The target was a post-transcriptional regulator from Bacilli, or possibly a single domain of it. Its binding site was a largely helical surface where nonpolar side chains lay among charged and polar ones.

Target sequence: MVEHERLFSKVLPVLKSKLEEMNLNGYEGITIEEIWNYCLQKKWRKKNLDEIRIHEAVSTIFSLKASEIVNYLQIQQFQSTNWFSEVNQEELRELLNPTNNNNSDKENV

Starting minibinder, 67 residues: MDLEEFVERYPEDPEAAEKELKRWLRFKKGMSEREIEIVVRKVKAIFEVLGFDSKEELLEFLKELLN

Computed backbone of the complex, before any changes:
């Protein structure tokens, strides 16, 4: 069941339109539920969704940038896969932040 | 294009209103068929979500989308 189903049902045509826009711009493999969850977790995280106006919700959905949603989904995938397990977390952090003596201590070297 | 007239015509004859919108986007805005399809689907979604009794809000979104 989708969170906040009443609001979701009201704005579903806008979500579909946004997904189609993203697909036409080359961002495939994204689902309506992923766009919706992105809004809930990143755009409306501190909002009272019982009081959000439909106009505001439509504006937010239309303003979404596909690159931000893709980045969010990639981060969420890292957190939920087995390579985020305790065994793999050290390797992943090393890939994202190489340890071959870079300037992580912020000296001008 | 007269957006107030468009908002009034769309509920009465969506096919005719959409056809006029496509012509305007193609010949006055110079949009490709791909861009036209994106815009037309967003316009449909706006009417579906806001309904036909929200003329001021419809005009606000349409002005931002089409200008």
């Amino acid at each position: 069941m989708v969170e906040h189903e009443r609001l979701f049902s009201k704005v579903l045509p806008v979500l579909k339109s946004k997904l189609e826009e993203m697909n036409l711009n080359g961002y495939e493999g994204i689902t309506i539920e992923e766009i919706w969850n992105y809004c809930l977790q990143k755009k409306w995280r501190k909002k009272n969704l019982d009081e959000i106006r439909i106009h505001e919700a439509v504006s937010t959905i239309f303003s979404l940038k596909a690159s931000e949603i893709v980045n969010y989904l990639q981060i969420q995938q890292f957190q939920s896969t087995n390579w985020f397990s305790e065994v793999n977390q050290e390797e992943l952090r090393e890939l994202l932040n190489p340890t071959n003596n870079n300037n992580s201590d912020k000296e001008n070297v | 294009m007269d957006l107030e007239e468009f908002v009034e015509r769309y509920p009465e004859d969506p096919e005719a209103a959409e056809k006029e919108l496509k012509r305007w986007l193609r010949f006055k805005k110079g949009m490709s068929e791909r861009e036209i399809e994106i815009v037309v689907r967003k316009v449909k979604a706006i009417f579906e979500v806001l309904g036909f009794d929200s003329k001021e809000e419809l005009l606000e979104f349409l002005k931002e989308l089409l200008n």

Binder helix 3 laid A45, I46 and V49 against a nonpolar patch that included target P13, V14 and F62, while its R41 and K42 formed salt bridges with target E20 and E21. Helix 4 met target R53, H55, V58, S59 and F62.

Each candidate was made from and compared with the reference, the best design up to that point, and all mutations were in the binder. The structures and the direction of every change in binding came from computation, with no measurement to confirm them.

## Candidate 1

R to H at position 34, I to R at 38, E to L at 57 and F to Y at 61 came out far behind in the prediction. No reliable complex emerged. Leucine could not replace E57's salt bridge to target R53, and arginine put a charge where I38 had touched target E21 and L24. Either may have contributed.

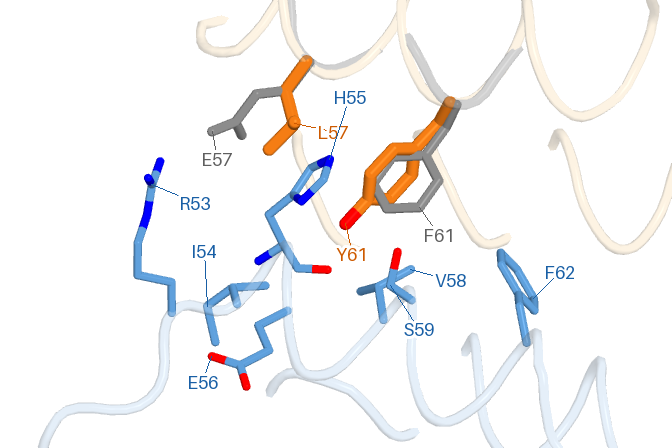
F to Y at 61 and E to L at 57, overlaid on the earlier pose, with old side chains gray, new ones orange and target residues, including R53, H55 and F62, blue. Here and below, any dashes link polar atoms that lie close in one sampled model; the text follows the consensus of the predictions, so the two can differ.

## Candidate 2

A to H at position 45 left the design far behind in the prediction. The alanine had sat against target P13 and V14, and with histidine the binder could not be placed confidently. The ring was probably too bulky for a space that suited a methyl group.

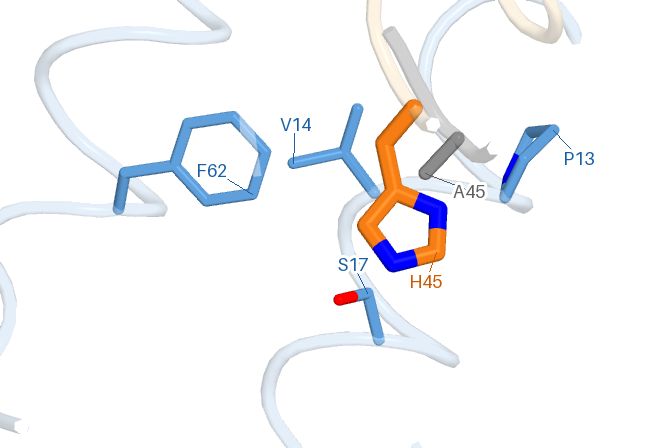
A to H at 45, beside target P13, V14, S17 and F62.

## Candidate 3

Four helix 3 mutations, I to H at position 38, K to I at 42, V to I at 49 and L to V at 50, came out far behind in the prediction. The binding mode became uncertain. Removing K42's salt bridge to target E21 was one plausible cause, and disturbing I38's packing against target L24 was another.

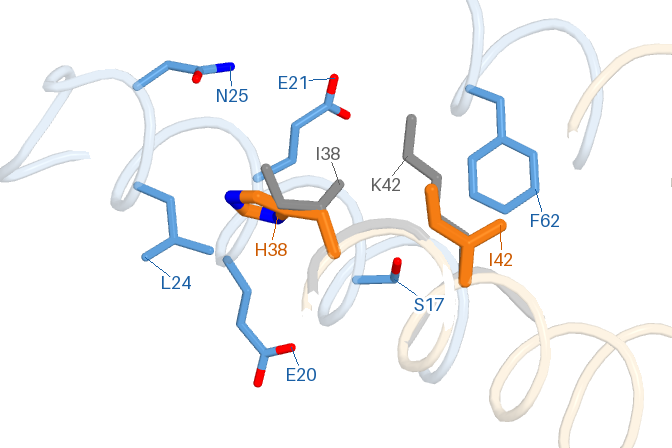
K to I at 42 and I to H at 38, overlaid on the earlier pose near target E21, L24 and F62.

## Candidate 4

With I to V at position 46, E to Q at 48 and F to Y at 61, the design fell behind in the prediction. V46 still reached target F62, but Q48 only grazed target P13. Y61 kept target V58 and S59 while losing H55 and F62. This thinner packing may have outweighed a new contact between binder L50 and target H55.

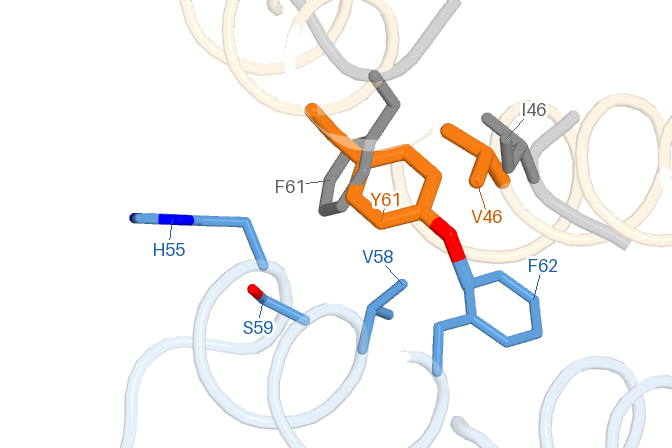
F to Y at 61 and I to V at 46, with target H55, V58, S59 and F62.

## Candidate 5

The prediction put R to E at position 41, K to T at 42 and L to K at 50 far behind. It yielded no dependable pose. Both positive partners of target E20 and E21 were gone, and E41 would be expected to repel that acidic pair, though no mutation was tested alone.

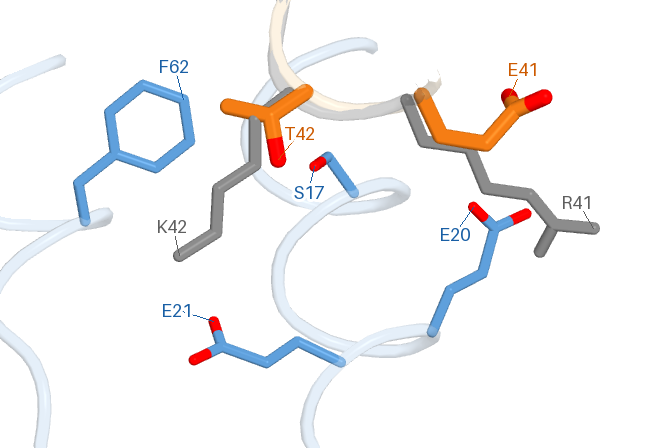
K to T at 42 and R to E at 41, overlaid on the earlier pose near target E20 and E21.

## Candidate 6

R to K at position 41 came out about level in the prediction and was not kept. Lysine preserved both the packing and the salt bridge with target E20, suggesting that either long, positive side chain could serve.

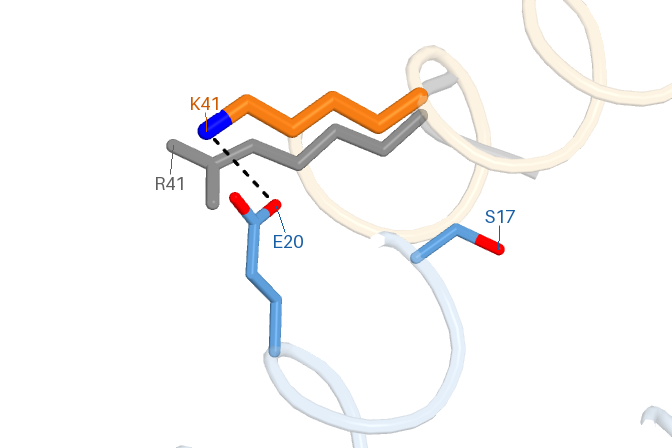
R to K at 41, beside target S17 and E20.

## Candidate 7

E to T at position 37 came out ahead in the prediction and entered the reference. The glutamate, on helix 3, had lacked a steady partner, whereas threonine rested against target L24. Its methyl group probably suited the leucine, and shedding a negative charge near the target's acidic pair may also have helped.

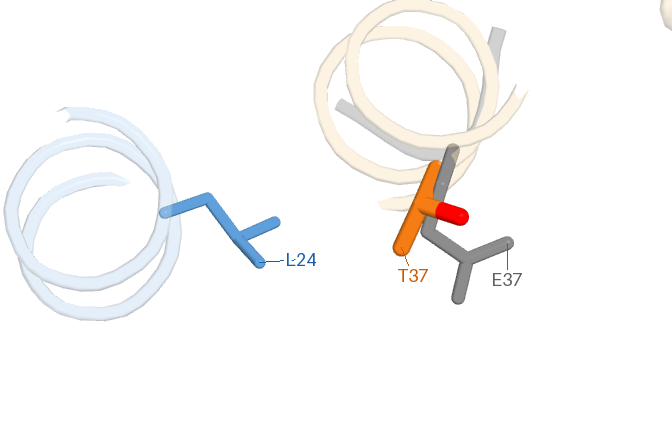
E to T at 37, beside target L24.

## Candidate 8

Pairing V to E at position 49 with E to L at 57 put the design far behind in the prediction. No convincing complex formed. V49 had nestled among target V11, P13, V14 and V58, where burying a carboxylate would probably be costly. Replacing E57, which had touched target H55, could have added to the loss.

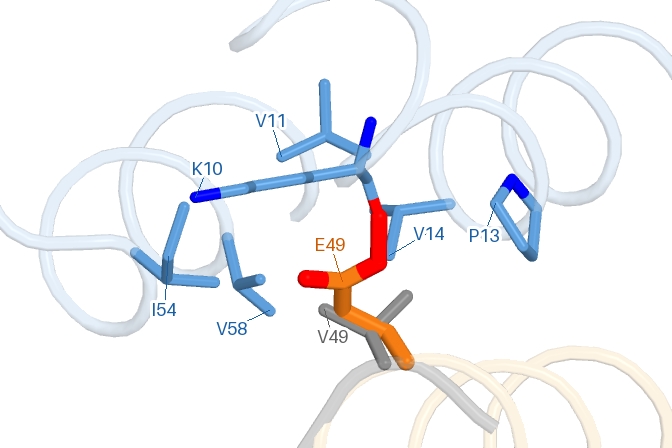
V to E at 49, among target V11, P13, V14 and V58.

## Candidate 9

V to I at position 49 finished behind in the prediction. Isoleucine retained target P13, V14 and V58 but lost V11. Since both side chains are nonpolar and branched, the result suggested a close limit on size.

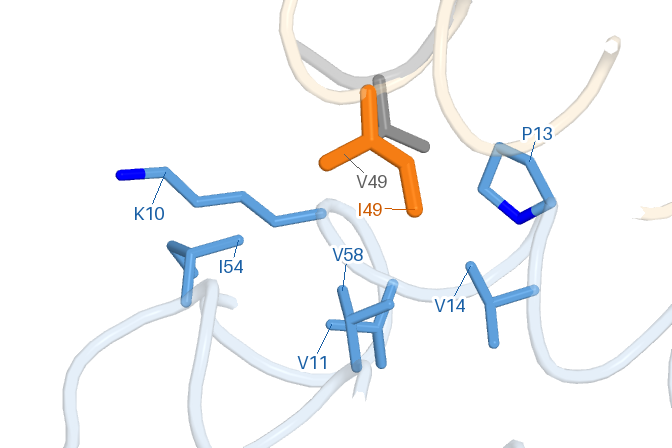
V to I at 49 near target V11, P13, V14 and V58, with the old binder overlaid on the new pose.

## Candidate 10

A to W at position 45, E to Y at 57, E to T at 60 and F to I at 61 came out far behind in the prediction. The binder had no trustworthy placement. Tryptophan probably crowded target P13 and V14, as histidine seemed to, although the three helix 4 changes around target H55 could not be ruled out.

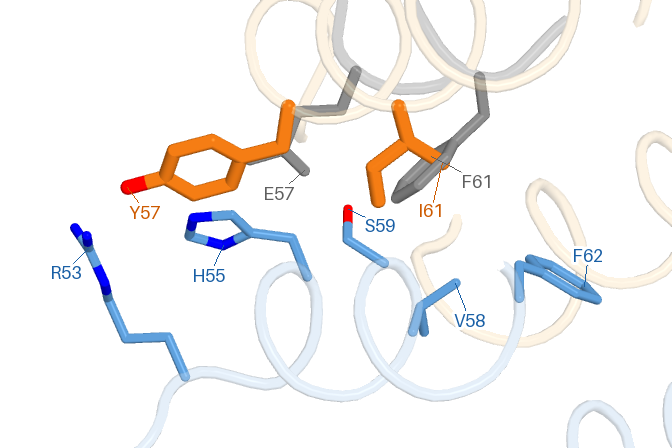
F to I at 61 and E to Y at 57, near target R53, H55, V58 and S59.

## Candidate 11

Combining R to A at position 34, K to D at 42 and E to D at both 48 and 57 left the design far behind in the prediction. Its pose was unresolved. Aspartate reversed the charge that had paired with target E21, and alanine could not supply R34's hydrogen bonds to target N25 and the L24 backbone. Both were plausible liabilities.

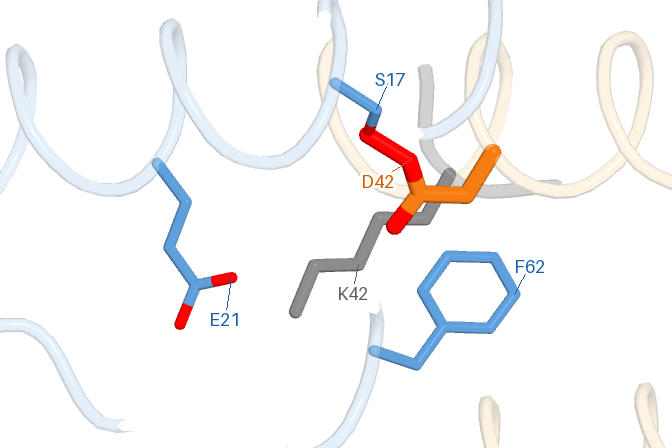
K to D at 42, with target S17, E21 and F62.

## Candidate 12

R to T at position 34 with L to Y at 50 roughly tied the reference in the prediction, and neither was retained. The shorter T34 gave up the hydrogen bonds to target L24 and N25, while Y50 leaned on target I54 and hydrogen-bonded to H55. Binder K42, V49 and E57 also lost some packing, so gains and losses may have cancelled.

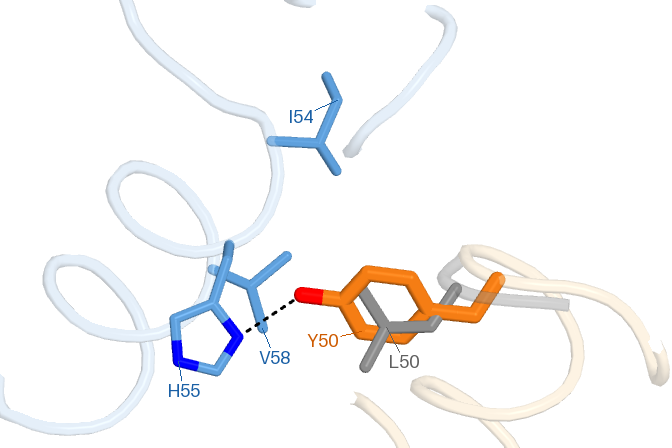
L to Y at 50, near target I54, H55 and V58.

## Candidate 13

E to F at position 48 came out far behind in the prediction. Phenylalanine touched target P13 as glutamate had, while binder L50 gained packing with target I54 and binder E57 a salt bridge with target R53. These contacts did not explain the setback.

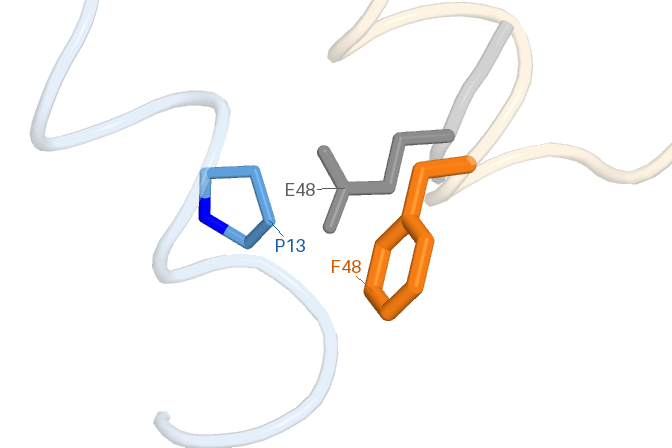
E to F at 48, beside target P13.

## Candidate 14

F to E at position 52 and E to D at 57 moved ahead in the prediction, and both were carried forward. Neither residue at 52 held a steady target contact, D57 stayed against target H55, and binder V49 lost target V58. The contacts offered no clear reason for the gain.

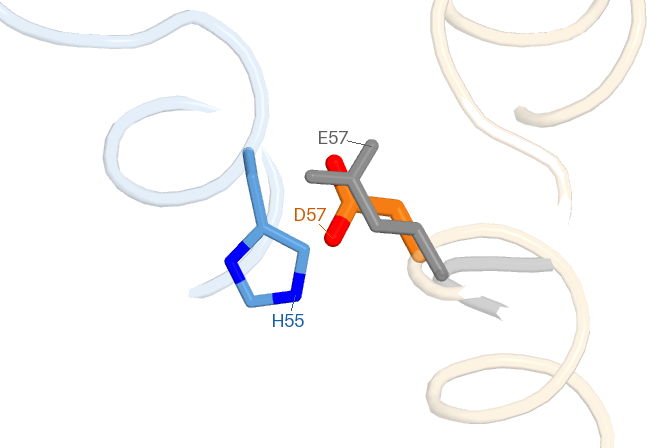
E to D at 57, beside target H55.

## Candidate 15

R to K at position 34, F to L at 61 and E to R at 64 came out ahead in the prediction, giving a new reference. On helix 4, R64 hydrogen-bonded to target S59, where glutamate had made no lasting contact, and L61 kept target H55, V58 and S59 but lost F62. K34 still touched target L24, without the backbone hydrogen bond.

Elsewhere, binder D57 gained a salt bridge to target R53, and binder K42 a backbone hydrogen bond with target S17. The added polar contacts may have helped, but the credit belonged to the set.

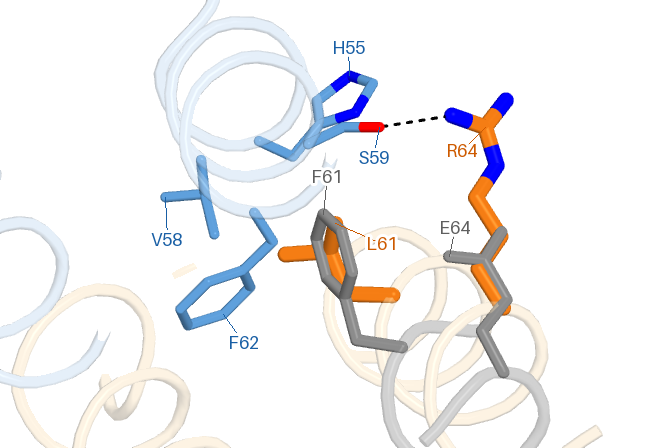
F to L at 61 and E to R at 64, with target H55, V58, S59 and F62.

## Candidate 16

E to A at binder position 20, G to E at 51 and D to M at 53 fell behind in the prediction. Positions 20 and 51 remained without steady partners, and M53, in the loop, only brushed target I54 and H55. Binder L50 lost its packing on those residues, perhaps outweighing a new salt bridge from binder E52 to target K10.

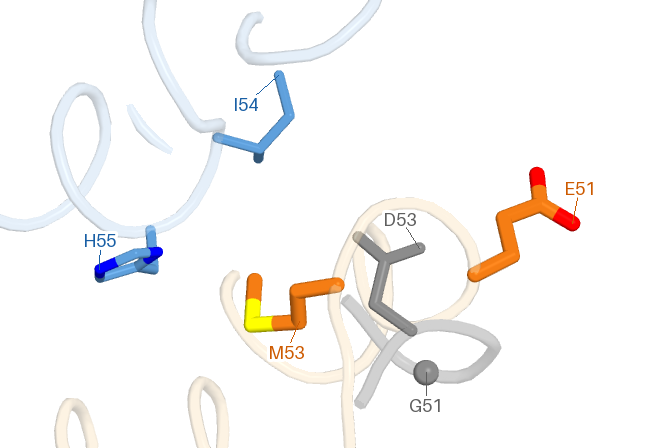
D to M at 53 and G to E at 51, with target I54 and H55.

## Candidate 17

The prediction placed I to L at position 46, D to M at 53 and L to I at 66 about level, so the reference stood. L46 preserved the contact with target F62, suggesting some freedom in nonpolar shape there. M53 made only glancing contacts, and position 66 had no steady ones. Packing against target I54 passed from binder L50 to E52.

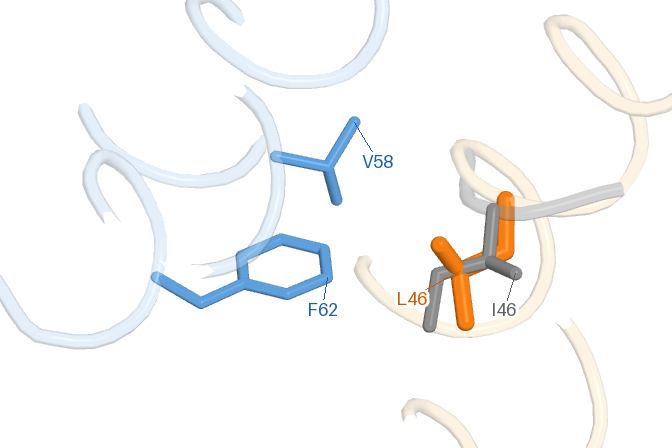
I to L at 46, near target V58 and F62.

## Candidate 18

L to R at position 50, G to E at 51, D to M at 53 and D to E at 57 came out ahead in the prediction and became the reference. Neither R50 nor E51 engaged the target steadily, but M53 took over L50's packing against target I54 and H55. The longer E57 kept the salt bridge to target R53 and added a hydrogen bond to H55, while binder E52 packed against target K10 and I54 and paired with the lysine's charge.

Methionine had made only light contact in both candidates that retained L50, so replacing the leucine may have made room for it. No candidate isolated that effect.

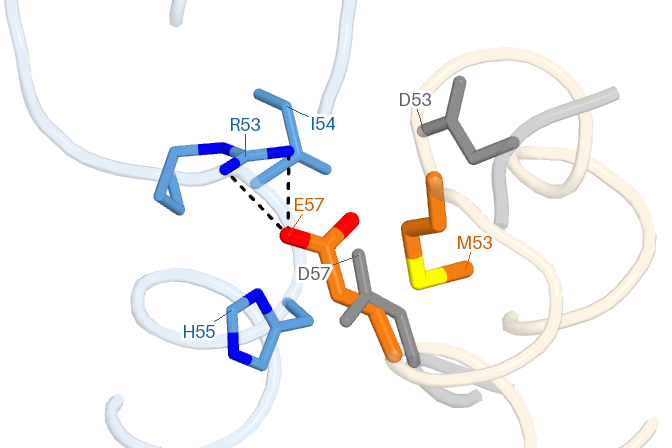
D to E at 57 and D to M at 53, with target R53, I54 and H55.

## Candidate 19

K to H at position 34 with V to K at 49 landed far behind in the prediction. No credible pose remained. K34 had touched target L24 and hydrogen-bonded to N25, but the likelier problem was a long, charged side chain where valine had met nonpolar target P13 and V14.

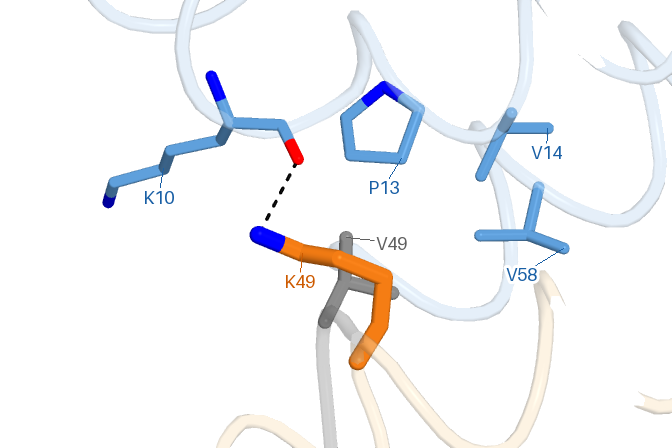
V to K at 49, among target K10, P13, V14 and V58.

## The resulting design

Candidate 18 was the best overall and came out far ahead of the start in the prediction, with a confidently modelled interface. It carried K34, T37, R50, E51, E52, M53, L61 and R64, while position 57 had returned to glutamate.

Final sequence: MDLEEFVERYPEDPEAAEKELKRWLRFKKGMSEKEITIVVRKVKAIFEVREEMSKEELLELLKRLLN

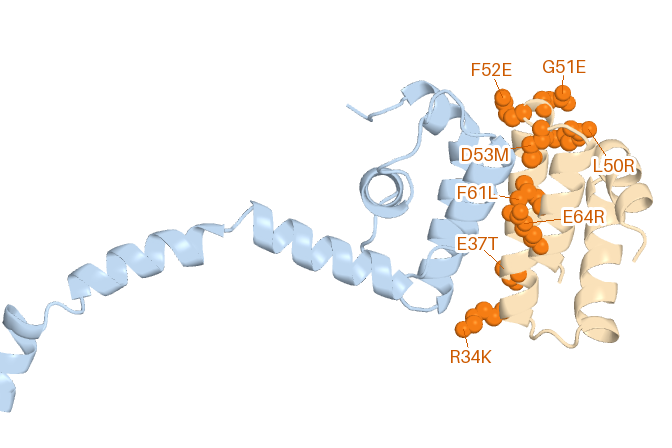
The final complex, with the target pale blue, the binder pale orange and side chains that differ from the start as orange spheres.

## What the predictions favored

The predictions favored compact nonpolar side chains on helix 3: alanine at 45 and valine at 49 against target P13 and V14, and isoleucine or leucine at 46 against target F62. Beside these, they favored positive charges at 41 and 42 for target E20 and E21, and threonine over glutamate at 37. The best design also held I38 against target E21, E48 against target P13, and K34 against target L24 and N25.

Support for the remaining positions came only from combined mutations. It pointed to acidic residues at 52 and 57 for target K10 and R53, methionine at 53 alongside R50 to cover target I54 and H55, leucine at 61 against target H55, V58 and S59, and arginine at 64 to reach target S59.

The changes to avoid, on these predictions, were bulk at 45, a larger or charged side chain at 49, and phenylalanine at 48. Every combination that removed the positive charge at 42 also came out far behind.